# Fitting a nanobody to a Tll0287-like domain

The site on this Tll0287-like domain-containing protein from Schleiferiaceae posed a mixed chemical problem. A binder had to cover a helix bearing both nonpolar and polar side chains, along with a neighbouring loop where a phenylalanine lies among acidic residues. All structures and binding effects described here were computed from models, not measured.

Target sequence: MKKYAVFLVLLSFILFYKCGQNASDASEETQSQFTGQARIDAQKIVSVAQSALLAELQKGLEGGDPAKAVTYCNERAYPVTDSLSKHFGVMIRRVALKYRNPANKPDSIETAVLQHMAELSAKGQIPPAQTIDLFDGYIRHFEPIIMKPLCLNCHGVRERGDIAPATMDEIRKRYPDDRAYDFNLNELRGAWVVYMAANSAPDQKNK

Starting nanobody: QVQLQESGGGLVQAGGSLRLSCAASGNIFSLYNMGWYRQAPGKEREFVAAITRDGTTYYADSVKGRFTISRDNAKNTVYLQMNSLKPEDTAVYYCASGPNGYWGQGTQVTVSS

Here is the predicted structure of the unmutated complex.
Amino acid sequence: MKKYAVFLVLLSFILFYKCGQNASDASEETQSQFTGQARIDAQKIVSVAQSALLAELQKGLEGGDPAKAVTYCNERAYPVTDSLSKHFGVMIRRVALKYRNPANKPDSIETAVLQHMAELSAKGQIPPAQTIDLFDGYIRHFEPIIMKPLCLNCHGVRERGDIAPATMDEIRKRYPDDRAYDFNLNELRGAWVVYMAANSAPDQKNK
Amino acid sequence: QVQLQESGGGLVQAGGSLRLSCAASGNIFSLYNMGWYRQAPGKEREFVAAITRDGTTYYADSVKGRFTISRDNAKNTVYLQMNSLKPEDTAVYYCASGPNGYWGQGTQVTVSS
Repeated sequence: MKKYAVFLVLLSFILFYKCGQNASDASEETQSQFTGQARIDAQKIVSVAQSALLAELQKGLEGGDPAKAVTYCNERAYPVTDSLSKHFGVMIRRVALKYRNPANKPDSIETAVLQHMAELSAKGQIPPAQTIDLFDGYIRHFEPIIMKPLCLNCHGVRERGDIAPATMDEIRKRYPDDRAYDFNLNELRGAWVVYMAANSAPDQKNK
Repeated sequence: QVQLQESGGGLVQAGGSLRLSCAASGNIFSLYNMGWYRQAPGKEREFVAAITRDGTTYYADSVKGRFTISRDNAKNTVYLQMNSLKPEDTAVYYCASGPNGYWGQGTQVTVSS
């Protein structure tokens, strides 16, 4: 925790300033019903989490061996997100319709939101982030994960050769039920989800 | 405070259709997201559909393509059009509104095989 806390403090000051500017560009339309501090806080949390996982990926790639990076990231992704969840007092997940790790399988609500984002993506749009209250005591912030060139090394088109054979072997070893391949650039890979408690308690007695 | 009243439930044969309505009291309906949850006997309440104040819709995978949520802000009413009903759709259907998690009393939908 301390190594990430030190890194997070320095980057979070810089990233918070930049994220505030970028958040107004990307999310203004979808935020009209949930404008406020919760969305801003969730976007900051996602920015920190993305930076932390990118740093772990970079460490895994330092040896120049993408297959070794698969092993390293497999071992590091959940400890990093769990640590950040505890630090911020929220639940942070990554979910995808085509997931590699079974722990990233979406629940019913997560699936509904991901399918909406996927429909926009299929029309050639970049899905906006969604900050929504679905009446169960949580505000959920969904930040789309869009395929970038680096992502192709592990999630790209198999017949195109985007994923090296040694990388594919390590993926099969670690994730025998993997579905997270054959993605192109700019496709929806999945989403970050941040769960925040709603400001008022729902009536739980009706459940 | 918002009060929600569901109507339109009933008994229907598999393959049939029903339209649920949820009338909201109060003058701030247009400011809230609205939705439907359902609960079958012995099961947890599950998400069915939601519509945001701006009209974006979300559907549970089990109902997508068969159910359509809509809202009429002039009537303070949200609707759930349920087509191609299946026995597994049998449940009490609850209308819900945020941000405070207001819930209706529920309306029974029974789909016979």

Numbering is sequential along each chain and follows no antibody scheme.

In the starting model, binder Y58 and F47 lay against the target helix, while binder D61 and K64 made polar contacts with its Q115 and E119. Binder N33, A96 and W103 surrounded target F135, and binder N33 and Y37 hydrogen-bonded to that loop's backbone. Each step made replacements in the working design, the best binder so far.

## Step 1: G98E

G98 in CDR3 grazed target D133 and F135. When G98E was introduced, the predicted complex was far weaker, and the replacement was dropped. No reliable pose emerged. Glutamate may have crowded the loop or repelled its aspartates.

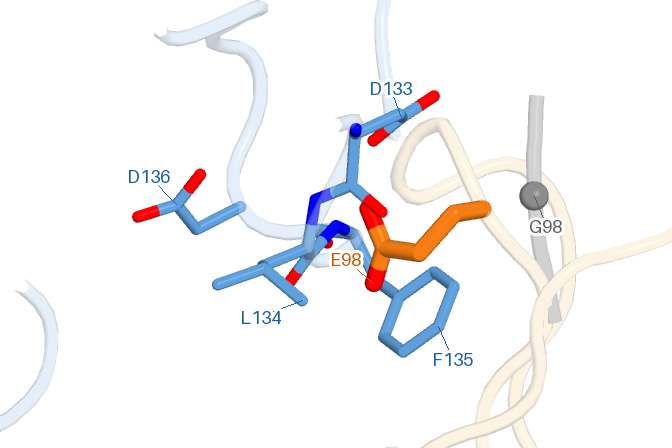
G98E overlaid on the earlier pose near target D133 to D136, with the old side chain gray, the new one orange and target residues blue. Only one of the repeated predictions is pictured each time, with dashes for its possible hydrogen bonds; the text counts only contacts that most of the models share.

## Step 2: Y59L

Y59 in CDR2 lightly touched target A112 and Q115. Checked in silico, Y59L looked like a wash and was not kept. Leucine made the same marginal contacts, suggesting that this side chain contributed little.

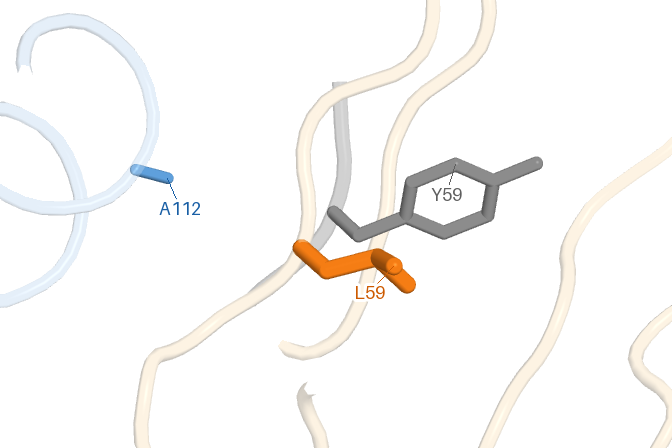
Y59L beside target A112.

## Step 3: G35R, D54N, Y59F and S97N

G35 in CDR1 and S97 in CDR3 brushed target F135. In CDR2, Y59 skimmed the helix and D54 had no lasting contact. The set was best read as a large downgrade to predicted binding and was discarded. The model found no dependable pose. Arginine may have overfilled the space near target F135, though its effect was not isolated.

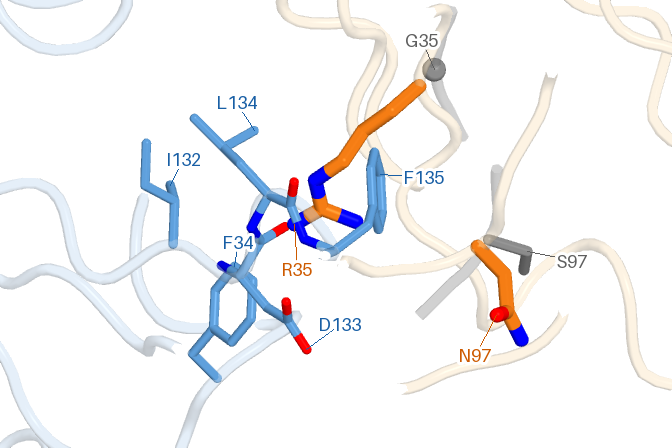
S97N and G35R overlaid on the earlier pose near target F34 and I132 to F135.

## Step 4: Y58V

Y58 in CDR2 rested against target A112, V113, H116 and I132 and hydrogen-bonded to Q130. Carrying Y58V, the binder formed a far weaker predicted interaction than the working design, so tyrosine stayed. The pose was uncertain. Short, beta-branched valine probably could not reach across this patch.

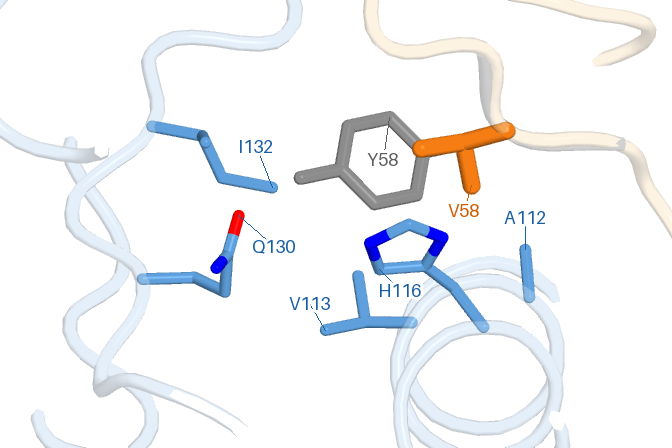
Y58V overlaid on the earlier pose near target A112, V113, H116, Q130 and I132.

## Step 5: N33H and Y58F

N33 in CDR1 touched target F135 and hydrogen-bonded to the D133 backbone, while binder Y58 covered the helix and bonded to target Q130. The pair seemed strongly unfavorable to modelled binding and was rejected. H33 contacted target I132 and F135, F58 kept tyrosine's neighbours, and binder Y32 gained a hydrogen bond to target Q31. Both original hydrogen bonds vanished, however, and either loss could have mattered.

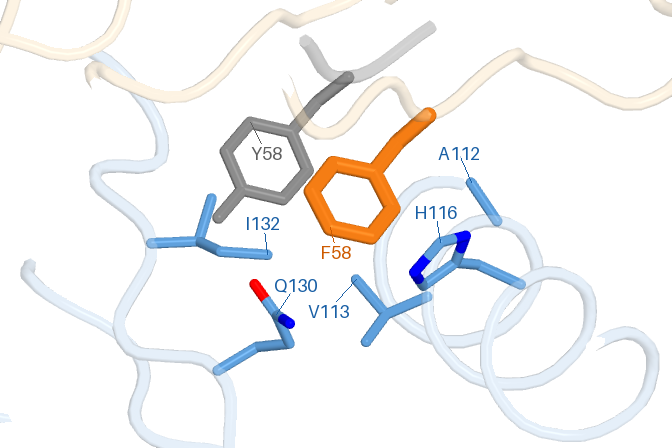
Y58F among target A112, V113, H116, Q130 and I132.

## Step 6: Y58L, Y59I, S97W and G98M

Binder Y58 and Y59 faced the target helix, while S97 and G98 skimmed target F135. This variant's computed binding fell far below the working design's, and it was set aside. With no trustworthy pose, crowding of the loop by tryptophan and methionine was only a plausible explanation.

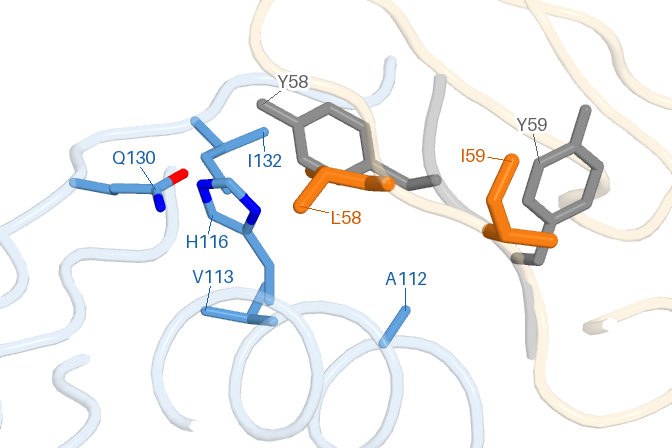
Y58L and Y59I near target A112, V113 and H116.

## Step 7: L31R

L31 in CDR1 had no persistent target contact. When L31R was introduced, the predicted complex was tighter, and the replacement entered the working design. R31 just reached target E28. Charge attraction at the rim may have helped, although no salt bridge appeared.

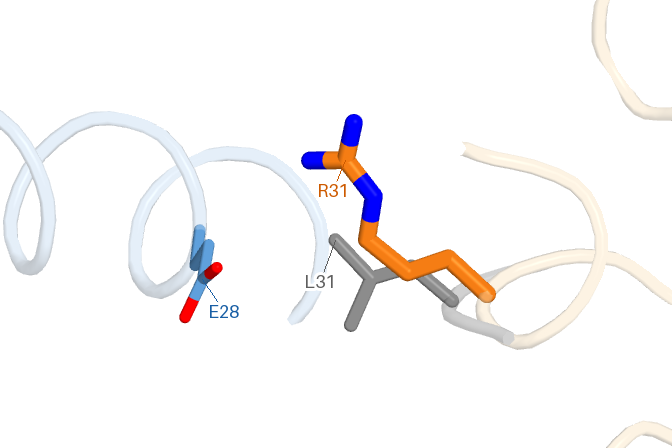
L31R beside target E28.

## Step 8: N33P and P99R

Binder N33 bonded to the target D133 backbone and touched F135, while P99 in CDR3 leaned on target D133. Checked in silico, the pair looked like a major downgrade and was dropped. P33 still touched target F135, but R99 only brushed D133. Proline cannot donate asparagine's hydrogen bond, which probably contributed.

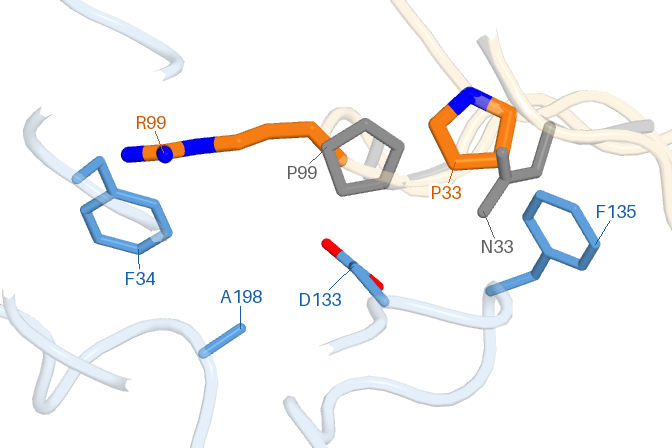
P99R and N33P near target F34, D133, F135 and A198.

## Step 9: T56I

T56 in CDR2 lay against target H116. T56I amounted to a neutral replacement for predicted binding, leaving the working design unchanged. Isoleucine kept that contact, and binder K64 gained a hydrogen bond to target Q115. The threonine hydroxyl appeared dispensable.

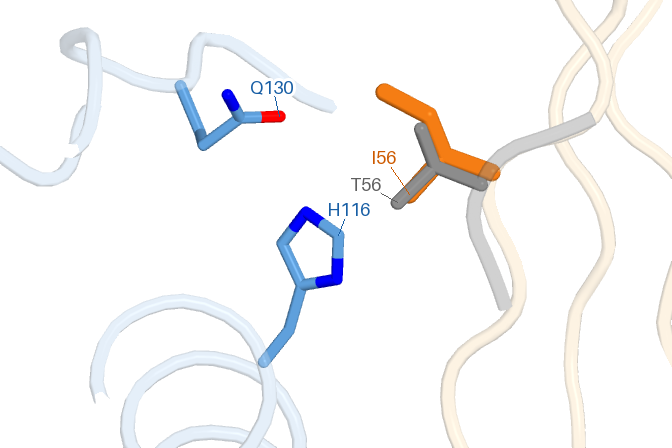
T56I beside target H116 and Q130.

## Step 10: G35D and A96V

Binder G35 grazed target F135, and A96 in CDR3 sat against the same ring. Carrying both replacements, the binder was expected to interact far more weakly, and neither was kept. No convincing pose formed. Added bulk or a buried charge may have disrupted the space around the ring.

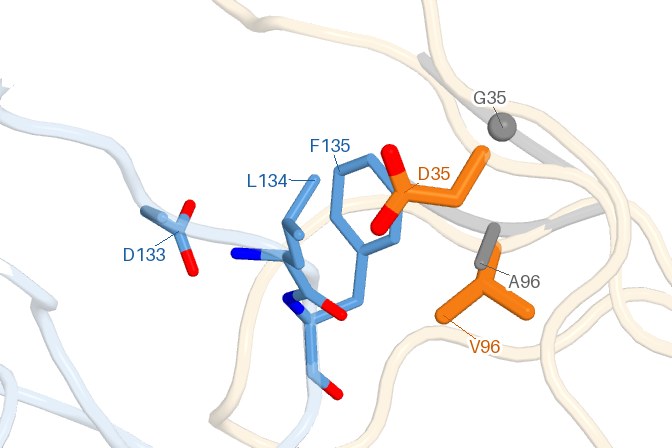
G35D and A96V overlaid on the earlier pose near target D133, L134 and F135.

## Step 11: N33R and T56S

Binder N33 engaged target D133 and F135, and binder T56 met target H116. Together the replacements seemed highly unfavorable to predicted binding and were discarded. The model could not place the binder reliably. Arginine may have been too long to reproduce asparagine's backbone bond, though serine could have shared the cost.

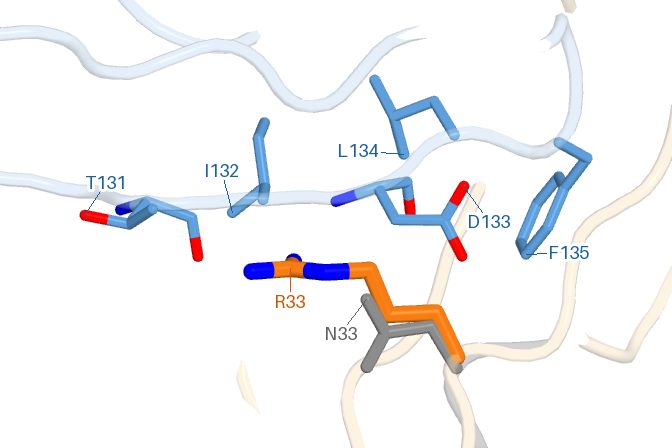
N33R overlaid on the earlier pose near target T131 to F135.

## Step 12: A96S and S97A

Binder A96 pressed against target F135, which binder S97 only brushed. This variant's modelled binding was weaker than the working design's, and it was not adopted. Both contacts persisted, so they did not explain the loss. A hydroxyl at position 96 may have suited the nonpolar ring poorly.

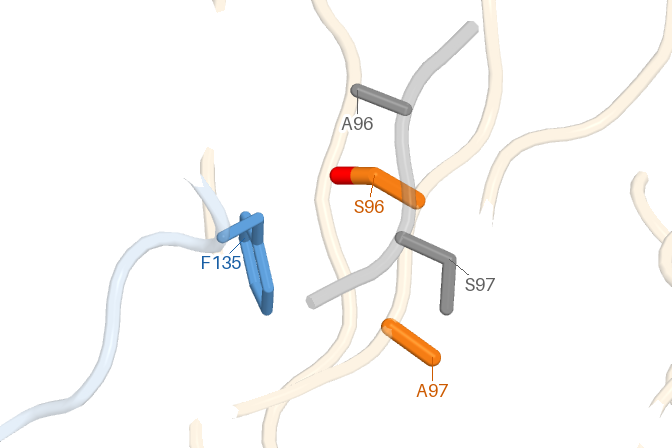
A96S and S97A beside target F135.

## Step 13: Y58L and G98S

Binder Y58 spanned the target helix, Q130 and I132, while binder G98 scarcely reached target D133 and F135. When both replacements were introduced, the predicted complex was tighter, and this became the working design.

L58 retained target A112, V113 and H116, exchanging Q130 and I132 for L134. S98 settled against target D133 and F135 and hydrogen-bonded to the D133 backbone. Binder K64 also gained contact with target Q115. Leucine probably kept a reach that valine lacked, while serine added a bond with little bulk. Neither was tested alone.

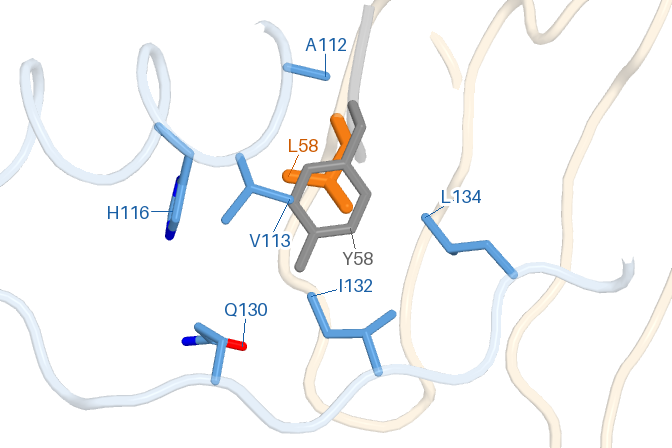
Y58L among target A112, V113, H116, Q130, I132 and L134.

## Step 14: A96L

The methyl group of binder A96 met target F135. Checked in silico, A96L looked like a downgrade, so alanine remained. Leucine still touched the ring and binder S98 gained a hydrogen bond to target D133, but binder W103 lost its contact with target F135. The larger side chain apparently displaced a useful neighbour.

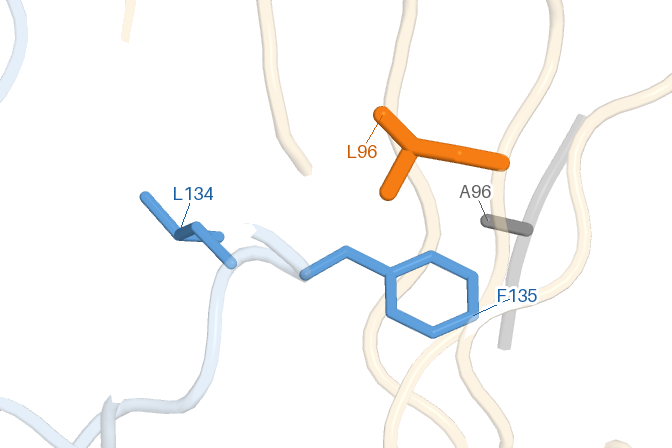
A96L beside target L134 and F135.

## Step 15: Y32R, N33S, S98L and P99D

Binder N33 and S98 both bonded to the target D133 backbone. Binder P99 now rested on target Q31, and Y32 in CDR1 had no stable contact. The set ranked as a severe downgrade to predicted binding and was rejected. No pose was credible, perhaps because both partners of that backbone were replaced at once.

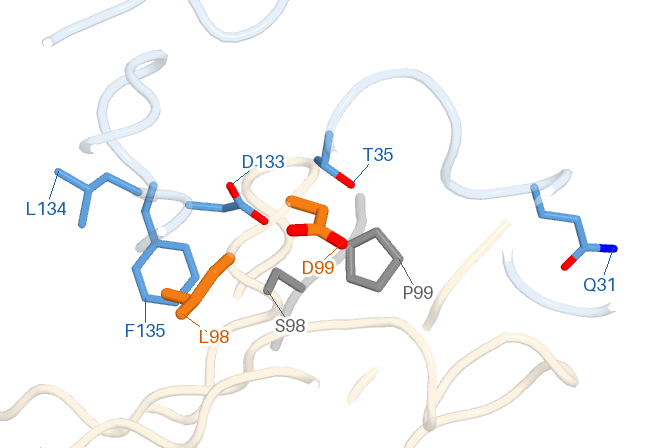
S98L and P99D near target Q31, T35 and D133 to F135.

## Step 16: Y32H, M34Y, G35V and S98F

In CDR1, Y32 made no consistent contact, while M34 and G35 grazed target F135. Binder S98 held the target D133 backbone. Carrying these replacements, the binder formed a much weaker modelled interaction, and none was retained.

The pose shifted. V35 met target L134, F98 covered target D133 to F135, and binder F47 reached target A112, while H32 and Y34 lacked steady partners. Binder N33 and A96 lost target F135, and binder L58 lost target L134. Extra bulk probably pushed the loop from its seat.

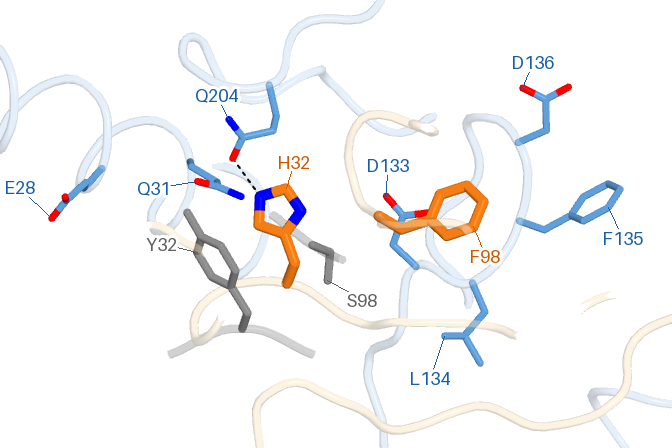
S98F and Y32H near target E28, Q31 and D133 to D136.

## Step 17: F29V, T56I, P99Y and N100R

F29 in CDR1 had no regular contact, and binder T56 touched target H116. In CDR3, P99 lay against target Q31 and N100 grazed it. The combination seemed favorable to predicted binding and became the working design.

V29 still lacked a partner, I56 kept target H116, Y99 brushed target Q31, and R100 lightly touched target Q31, S200 and A201. These contacts did not explain the gain, though added positive charge may have suited the acidic surroundings.

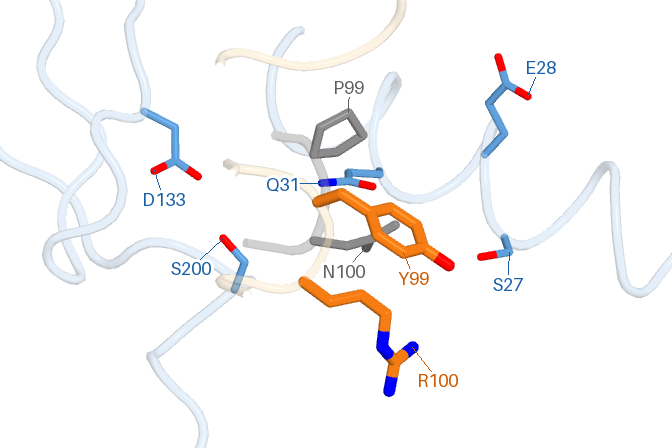
N100R and P99Y near target E28, Q31, D133 and S200.

## The final design

The best design came from step 17 and carried F29V, L31R, T56I, Y58L, G98S, P99Y and N100R. Its interface was confidently modelled, and its predicted binding was far better than at the start.

Final sequence: QVQLQESGGGLVQAGGSLRLSCAASGNIVSRYNMGWYRQAPGKEREFVAAITRDGITLYADSVKGRFTISRDNAKNTVYLQMNSLKPEDTAVYYCASSYRGYWGQGTQVTVSS

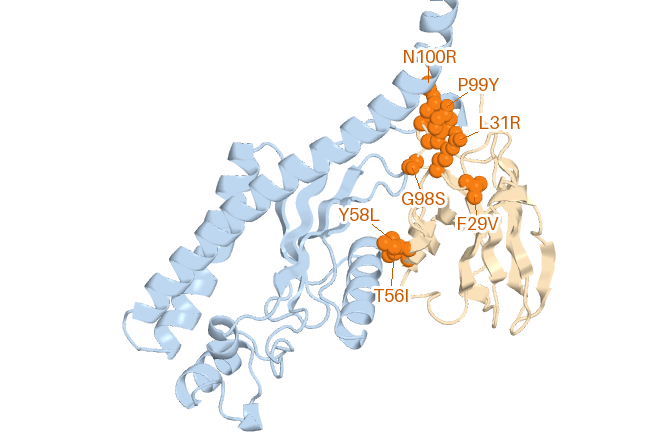
The final complex, with the target pale blue, the binder pale orange and side chains that differ from the start as orange spheres.

## What this target wants

The predictions favored a close fit around target F135, provided by binder N33, Y37, A50, A96, S98 and W103, with N33, Y37 and W103 bonding to the loop backbone. They preferred asparagine at binder position 33 and small residues nearby: glycine at 35, alanine at 96, and serine or glycine at 98. Much of that evidence came from combined replacements.

Along the target helix, the favored binder used F47 and a nonpolar side chain with at least leucine's reach at 58. Threonine or isoleucine served at 56, while binder D61 and K64 paired with target Q115 and E119. At the rim, the predictions favored arginine at binder position 31, near target E28.

They argued against losing binder N33's backbone bond, shortening position 58 to valine, or adding bulk or charge beside target F135.